Designing a minibinder against choline-binding protein A

How can a small helical protein grip a surface where aromatic rings lie among lysines and acidic side chains? The rings offer nonpolar surface to cover, while the charged groups and exposed backbone around them need polar partners if they are to give up water. This is the problem posed by choline-binding protein A from Lachnospiraceae, whose sequence here may represent a single domain. Every structure and binding effect described below is computed, and nothing has been measured.

Target sequence: MFAVVPAFASPEHAKTGNFSWVTTNNSWVAYNEQGGLATGWIKYHDNIYYLNKSGVMKTGWIKEDNNWYYLKEDSGELITNQWVDNYYLDATGKMAKIR

Starting binder, 69 residues: QTMKEKIREALKGYSEEEREILKEAAASLDEDLDTDIAKLYEKAEGEAPPADDAAWQEFKKAVREVLGQ

Co-folded model of the target and the binder:
Amino acid sequence: MFAVVPAFASPEHAKTGNFSWVTTNNSWVAYNEQGGLATGWIKYHDNIYYLNKSGVMKTGWIKEDNNWYYLKEDSGELITNQWVDNYYLDATGKMAKIR
Amino acid sequence: QTMKEKIREALKGYSEEEREILKEAAASLDEDLDTDIAKLYEKAEGEAPPADDAAWQEFKKAVREVLGQ
């Protein structure tokens, strides 16, 4: 038996499920299959998203466990294996230092 | 132009309510609130937030100092 850090602390451990999305106050909120607010990293239809502690979908740069991730401004989807500006986001979405 | 000067210039586009949110975010240890500070960083510096945490914490400290005046 392992001592457990919460399973949703990184995109690699995103919770997969059939989430229901609702827009409110120009933001998106996701509900899990139990009808509660989804929070943390989630995977929906092959894309990864981050919901803050209030269930609100984040966009732009976010910092988690001393790693930076980038969520597309228009959709909230995690960018991976791709350059954004002058830095590279690796296969897990982590910003790699460049130039 | 100093880091604080860049922050002050970037803040001109922020309302009083938005500045209060940033003040709380900059003082918080909750990384979820760093998203708001990261948006300010991009506006002030014109680039992605620094990968180095010490540089990031230095920026947050500068934000706290500017907004605490």

At the start, the binder's third helix lies against target residues including K58, W61, I62, K63 and E64. The following loop meets the target's W61, W68 and Y87, and the fourth helix reaches its K63 and W68. All swaps are in the binder, and each variant is built on the running best and compared with it.

1. What happens with D34→G + E42→K + A51→Q? In helix 3, D34 grazes target K63, while E42 rests against target W61 and hydrogen-bonds to it. In the loop, A51 skims target W68 and M95. Predicted affinity falls, and the starting design is kept. The variant cannot be placed reliably. Glycine may loosen the helix, or the charge reversal may disturb the W61 contact, but the three effects cannot be separated.

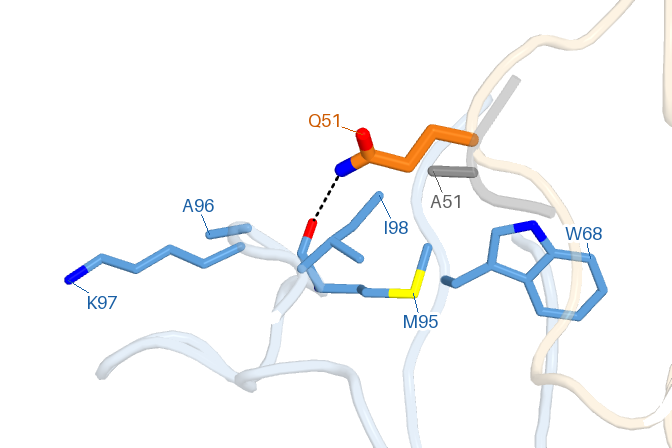
A51→Q near target W68, M95 and K97, with the old side chain gray, the new one orange and target residues blue. These views use one predicted model apiece and draw its polar contacts as dashes; the discussion ignores those that don't recur across predictions.

2. How does T35→D + P49→E + D53→L fare? T35 in helix 3 touches target K58 and I62, loop residue P49 lies against target W61 and W68, and D53 in helix 4 forms a salt bridge with target K63. This variant is inferior by the score and is dropped. Its position on the target is uncertain. Putting charge against the rings and removing a salt bridge are both plausible costs.

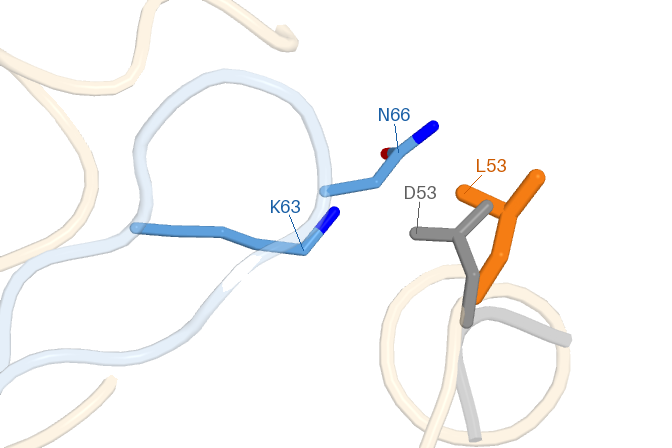
D53→L near target K63 and N66, with the variant laid onto the earlier design's pose.

3. What does A51→K do alone? The alanine makes only glancing contact with target W68 and M95. By the model, the variant is less likely to bind, so alanine stays. No dependable arrangement emerges, though a long, charged side chain may be awkward beside these largely nonpolar groups.

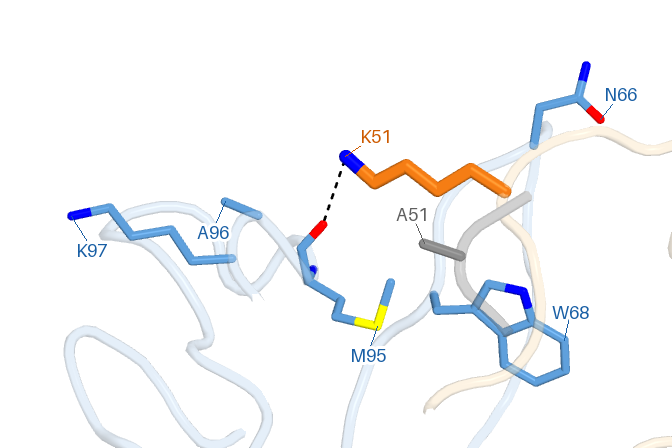
A51→K with target W68, M95 and K97.

4. What comes of K39→R? This helix 3 lysine only just reaches target T59 and E73. Predicted affinity rises, and R39 enters the running best. The arginine hydrogen-bonds to both the side chain and backbone of T59 and forms a salt bridge with E73. Its broad guanidinium group probably serves several acceptors at once more easily than lysine's amine can. Nearby, binder D32 gains a hydrogen bond from its backbone to target K58, and binder T35 gains one to the backbone of target W61. D32 also stops resting against target Y50, and neither it nor binder E31 keeps its charge close to that of target E64.

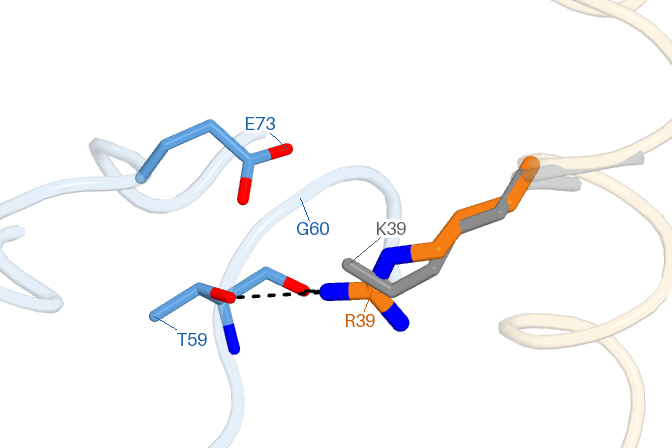
K39→R with target T59, G60 and E73.

5. What is the effect of E31→N? In helix 3, E31 lies along target K63 and E64 and hydrogen-bonds to the backbone of target D65, close to that residue's negative charge. Predicted affinity falls sharply, and E31 is retained. The model finds no convincing placement. Although asparagine removes the like charge, it is shorter and a weaker acceptor, so it may fail to hold the backbone.

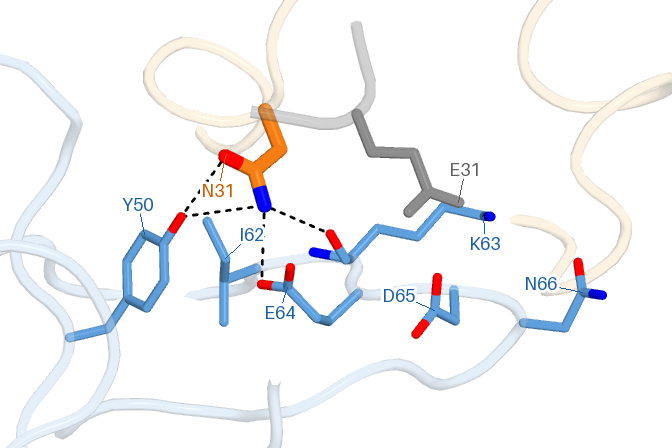
E31→N with target K63, E64, D65 and N66.

6. How does W56→L compare? The helix 4 tryptophan sits against target K63 and W68. The variant is far inferior by the score and is set aside. Its contacts are unresolved, but leucine probably cannot cover both the lysine's hydrocarbon stem and the neighbouring ring as a broad indole does.

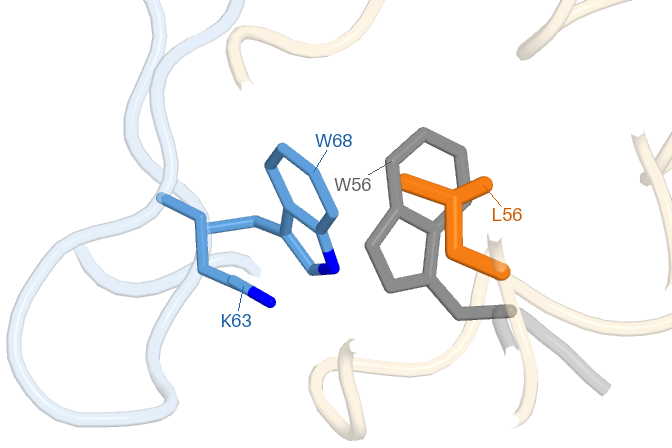
W56→L with target K63 and W68.

7. What about E31→H? This again replaces the glutamate that touches target K63, E64 and the D65 backbone. The model makes binding much less likely, and the running best is unchanged. No trustworthy complex results. Histidine and asparagine differ in shape but both lack a carboxylate, which suggests that a charged acceptor on a flexible stem suits this spot.

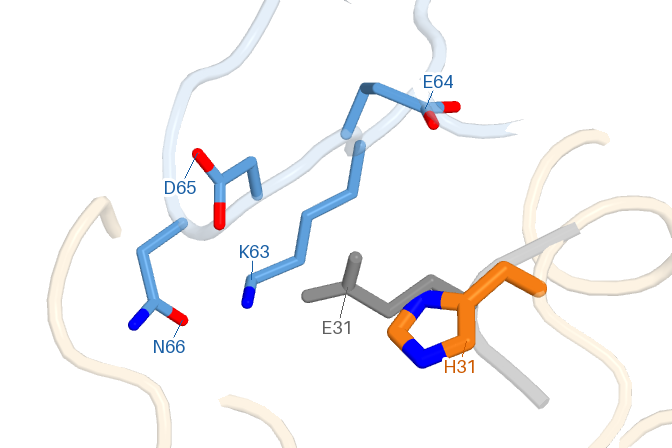
E31→H with target K63, E64, D65 and N66.

8. What follows from I21→K + E42→H + E47→N? I21 in helix 2 has no lasting contact with the target, E42 touches and hydrogen-bonds to target W61, and loop residue E47 leans on target Y87. Predicted affinity rises greatly, and all three swaps are carried forward. H42 now hydrogen-bonds to target D85, N47 rests against target N86, and K21 still has no steady partner. Binder D32 also gains a hydrogen bond to target N52, along with close contact and a salt bridge with target K58. Removing two acids from the neighbourhood of D85 may ease repulsion, but this variant alone cannot assign the credit.

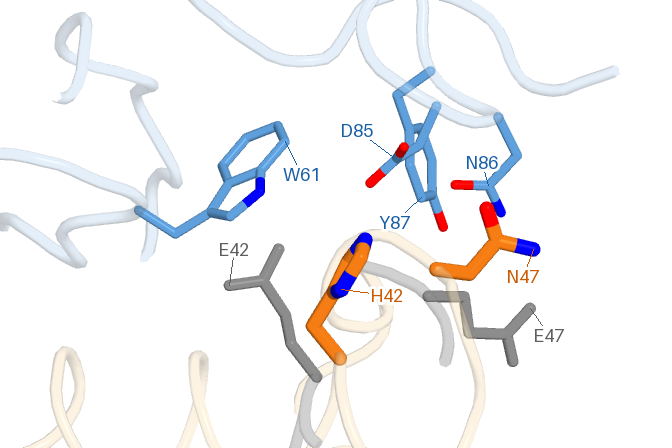
E42→H + E47→N with target W61, D85, N86 and Y87.

9. How does A51→K behave in this setting? A51 now sits against target Y87 and hydrogen-bonds to it through the binder backbone. By the score the variant is far inferior, and it is discarded. There is no reliable picture of its interface. Every variant with a longer side chain here has lost ground, so the loop may need a small residue to approach the target.

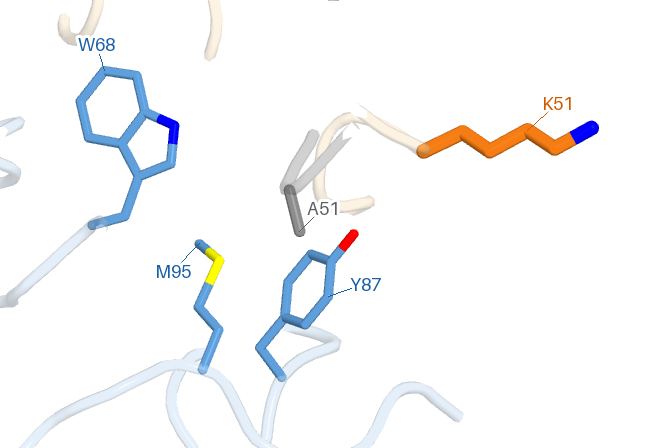
A51→K near target W68, Y87 and M95, with the variant laid onto the earlier design's pose.

10. What does N47→S change? The asparagine lies against target N86. Predicted affinity falls steeply, so N47 remains. The variant's placement is unclear. Serine is also polar and neutral, but it may be too short to maintain the contact that the amide makes.

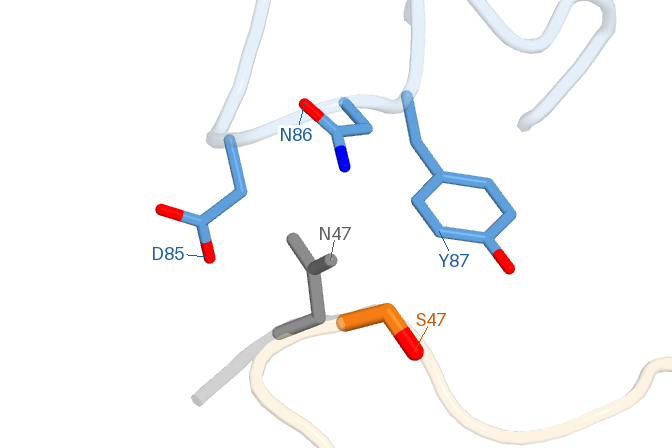
N47→S with target D85, N86 and Y87.

11. Where does A48→I lead? This loop alanine nestles against target W61 and Y87, and its backbone hydrogen-bonds to target D85. The variant is much less likely to bind, by the model, and is not kept. It settles into no clear position. A bulky, branched side chain could push the loop off the rings and break the backbone bond.

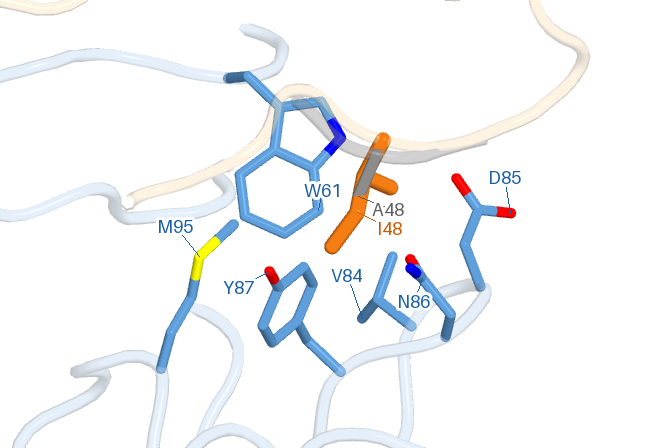
A48→I near target W61, D85 and Y87, with the variant laid onto the earlier design's pose.

12. What results from R19→L + A48→G + D53→E? R19 in helix 2 has no regular target partner, A48 meets target W61, Y87 and D85, and D53 pairs with target K63. Predicted affinity falls a long way, and none of the swaps is adopted. The new contacts cannot be read with confidence. Glycine gives up a methyl group and adds flexibility, while glutamate may shift the salt bridge, but no single swap can be blamed.

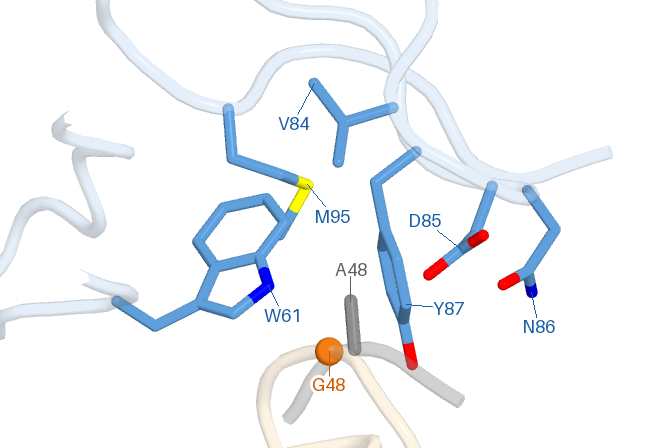
A48→G with target W61, D85 and Y87.

13. How does T35→V turn out? T35 touches target K58 and hydrogen-bonds both to it and to the backbone of target W61. The variant proves far inferior by the score, and threonine stays. Although the modelled complex is unreliable, the chemistry is informative. Valine has nearly the same shape, with a methyl in place of the hydroxyl, so the lost hydrogen bonds are the likely cause.

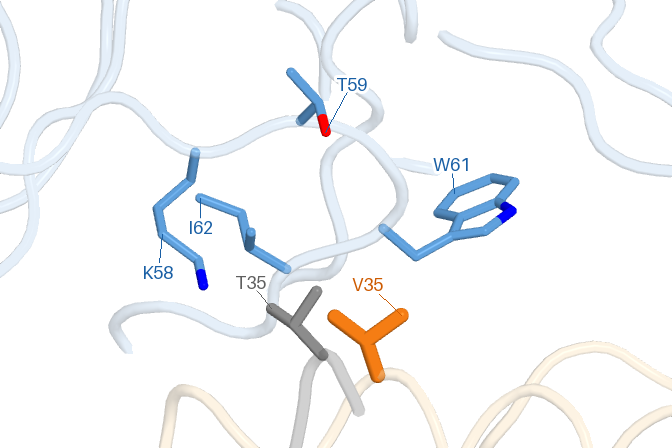
T35→V with target K58, T59, W61 and I62.

14. What happens with N47→E? This returns the residue lying against target N86 to its original identity, leaving K21 and H42 in place. Predicted affinity falls heavily, and N47 is kept. The glutamate only brushes target D85 and N86, and binder P49 loses contact with target M95. Repulsion from D85 may unsettle the loop. The reversal suggests that N47 contributes to the gain in variant 8, without showing what its two companions add.

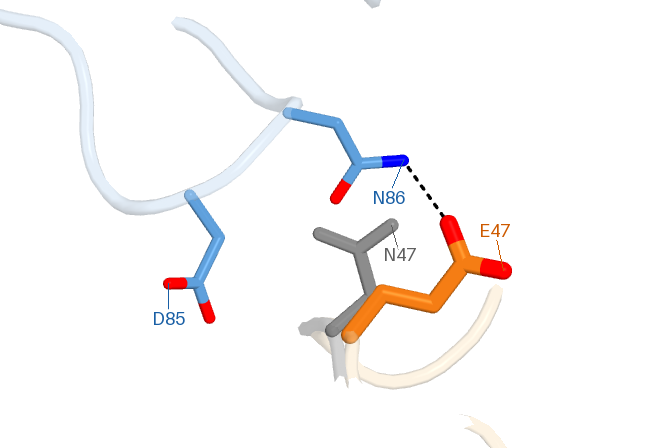
N47→E with target D85 and N86.

15. What does P49→A bring? The proline contacts target W61, W68 and M95. Binding becomes far less likely, by the model, so P49 stays. No firm placement is found. Alanine offers less nonpolar surface and frees a backbone that proline restrains, and either change could weaken the modelled fit.

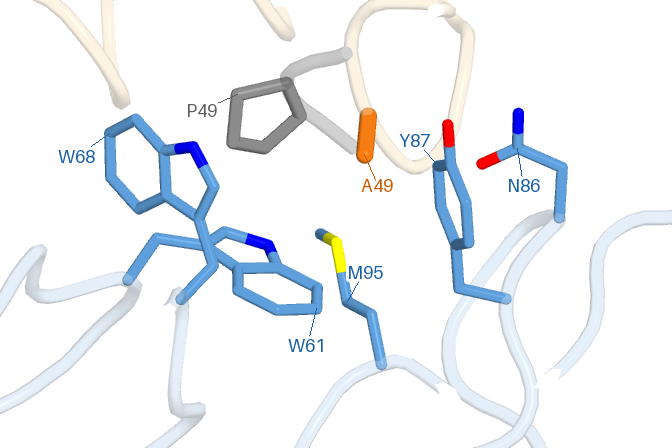
P49→A near target W61, W68 and M95, with the variant laid onto the earlier design's pose.

16. How does L29→D fare? L29 lies in the loop before helix 3 and makes no persistent target contact. The variant is superior by the score and becomes the running best. D29 has no steady partner either, although binder E31 regains contact with target E64. The contacts do not clearly explain the gain. Aspartate may suit an exposed loop better than leucine, or help steady the start of the helix.

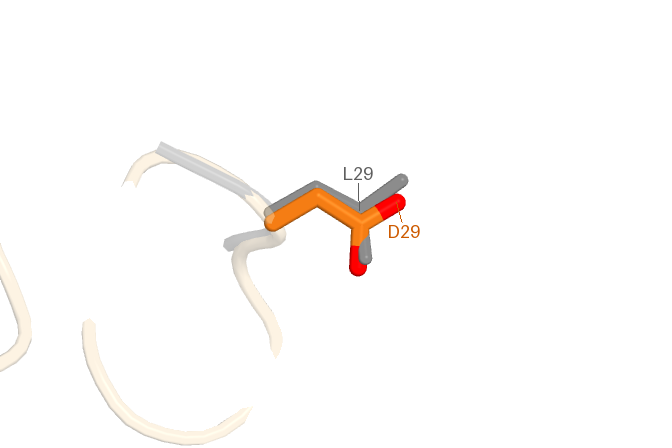
L29→D, with no target residue close enough to be drawn.

The overall best design carries I21→K + L29→D + K39→R + E42→H + E47→N. Its predicted affinity is far above that of the start, and its interface is modelled with confidence.

Final sequence: QTMKEKIREALKGYSEEEREKLKEAAASDDEDLDTDIARLYHKAEGNAPPADDAAWQEFKKAVREVLGQ

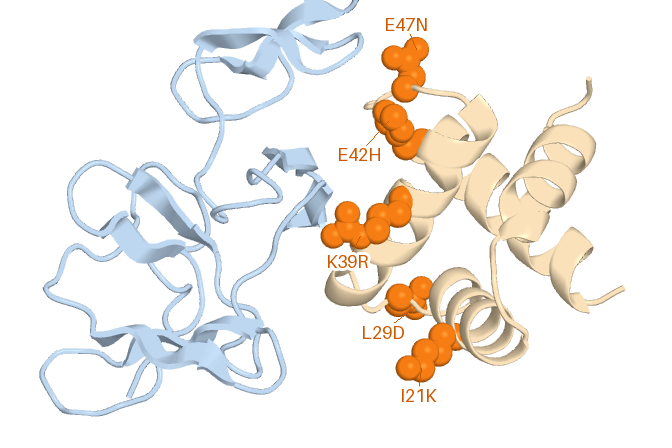
The whole final complex, with the target pale blue, the binder pale orange and the side chains that differ from the start as orange spheres.

Along binder helix 3, the predictions favor specific polar partners. These are glutamate at 31 for the backbone of target D65 and N66, threonine's hydroxyl at 35 for target K58 and the W61 backbone, and arginine at 39 for target T59 and E73. Binder D32 pairs with target N52 and K58, and binder H42 with target D85, though neither is tested alone.

In the following loop, they favor compact residues that let the binder backbone hydrogen-bond to the target: asparagine at 47 beside target N86, alanines at 48 and 51 against target Y87, and proline at 49 over target W61 and W68. In helix 4, they favor tryptophan at 56 across target K63 and W68. Binder D53 adds a salt bridge to K63, although its own contribution is not isolated. Outside the interface, aspartate is preferred to leucine at 29.

The modelled results argue against an acid or a serine at binder position 47, bulk at 48 or 51, smaller side chains at 49 or 56, and losing the carboxylate at 31 or the hydroxyl at 35. Overall, the predictions favor a close nonpolar fit over the target's rings, bordered by polar groups that reach its charges and exposed backbone.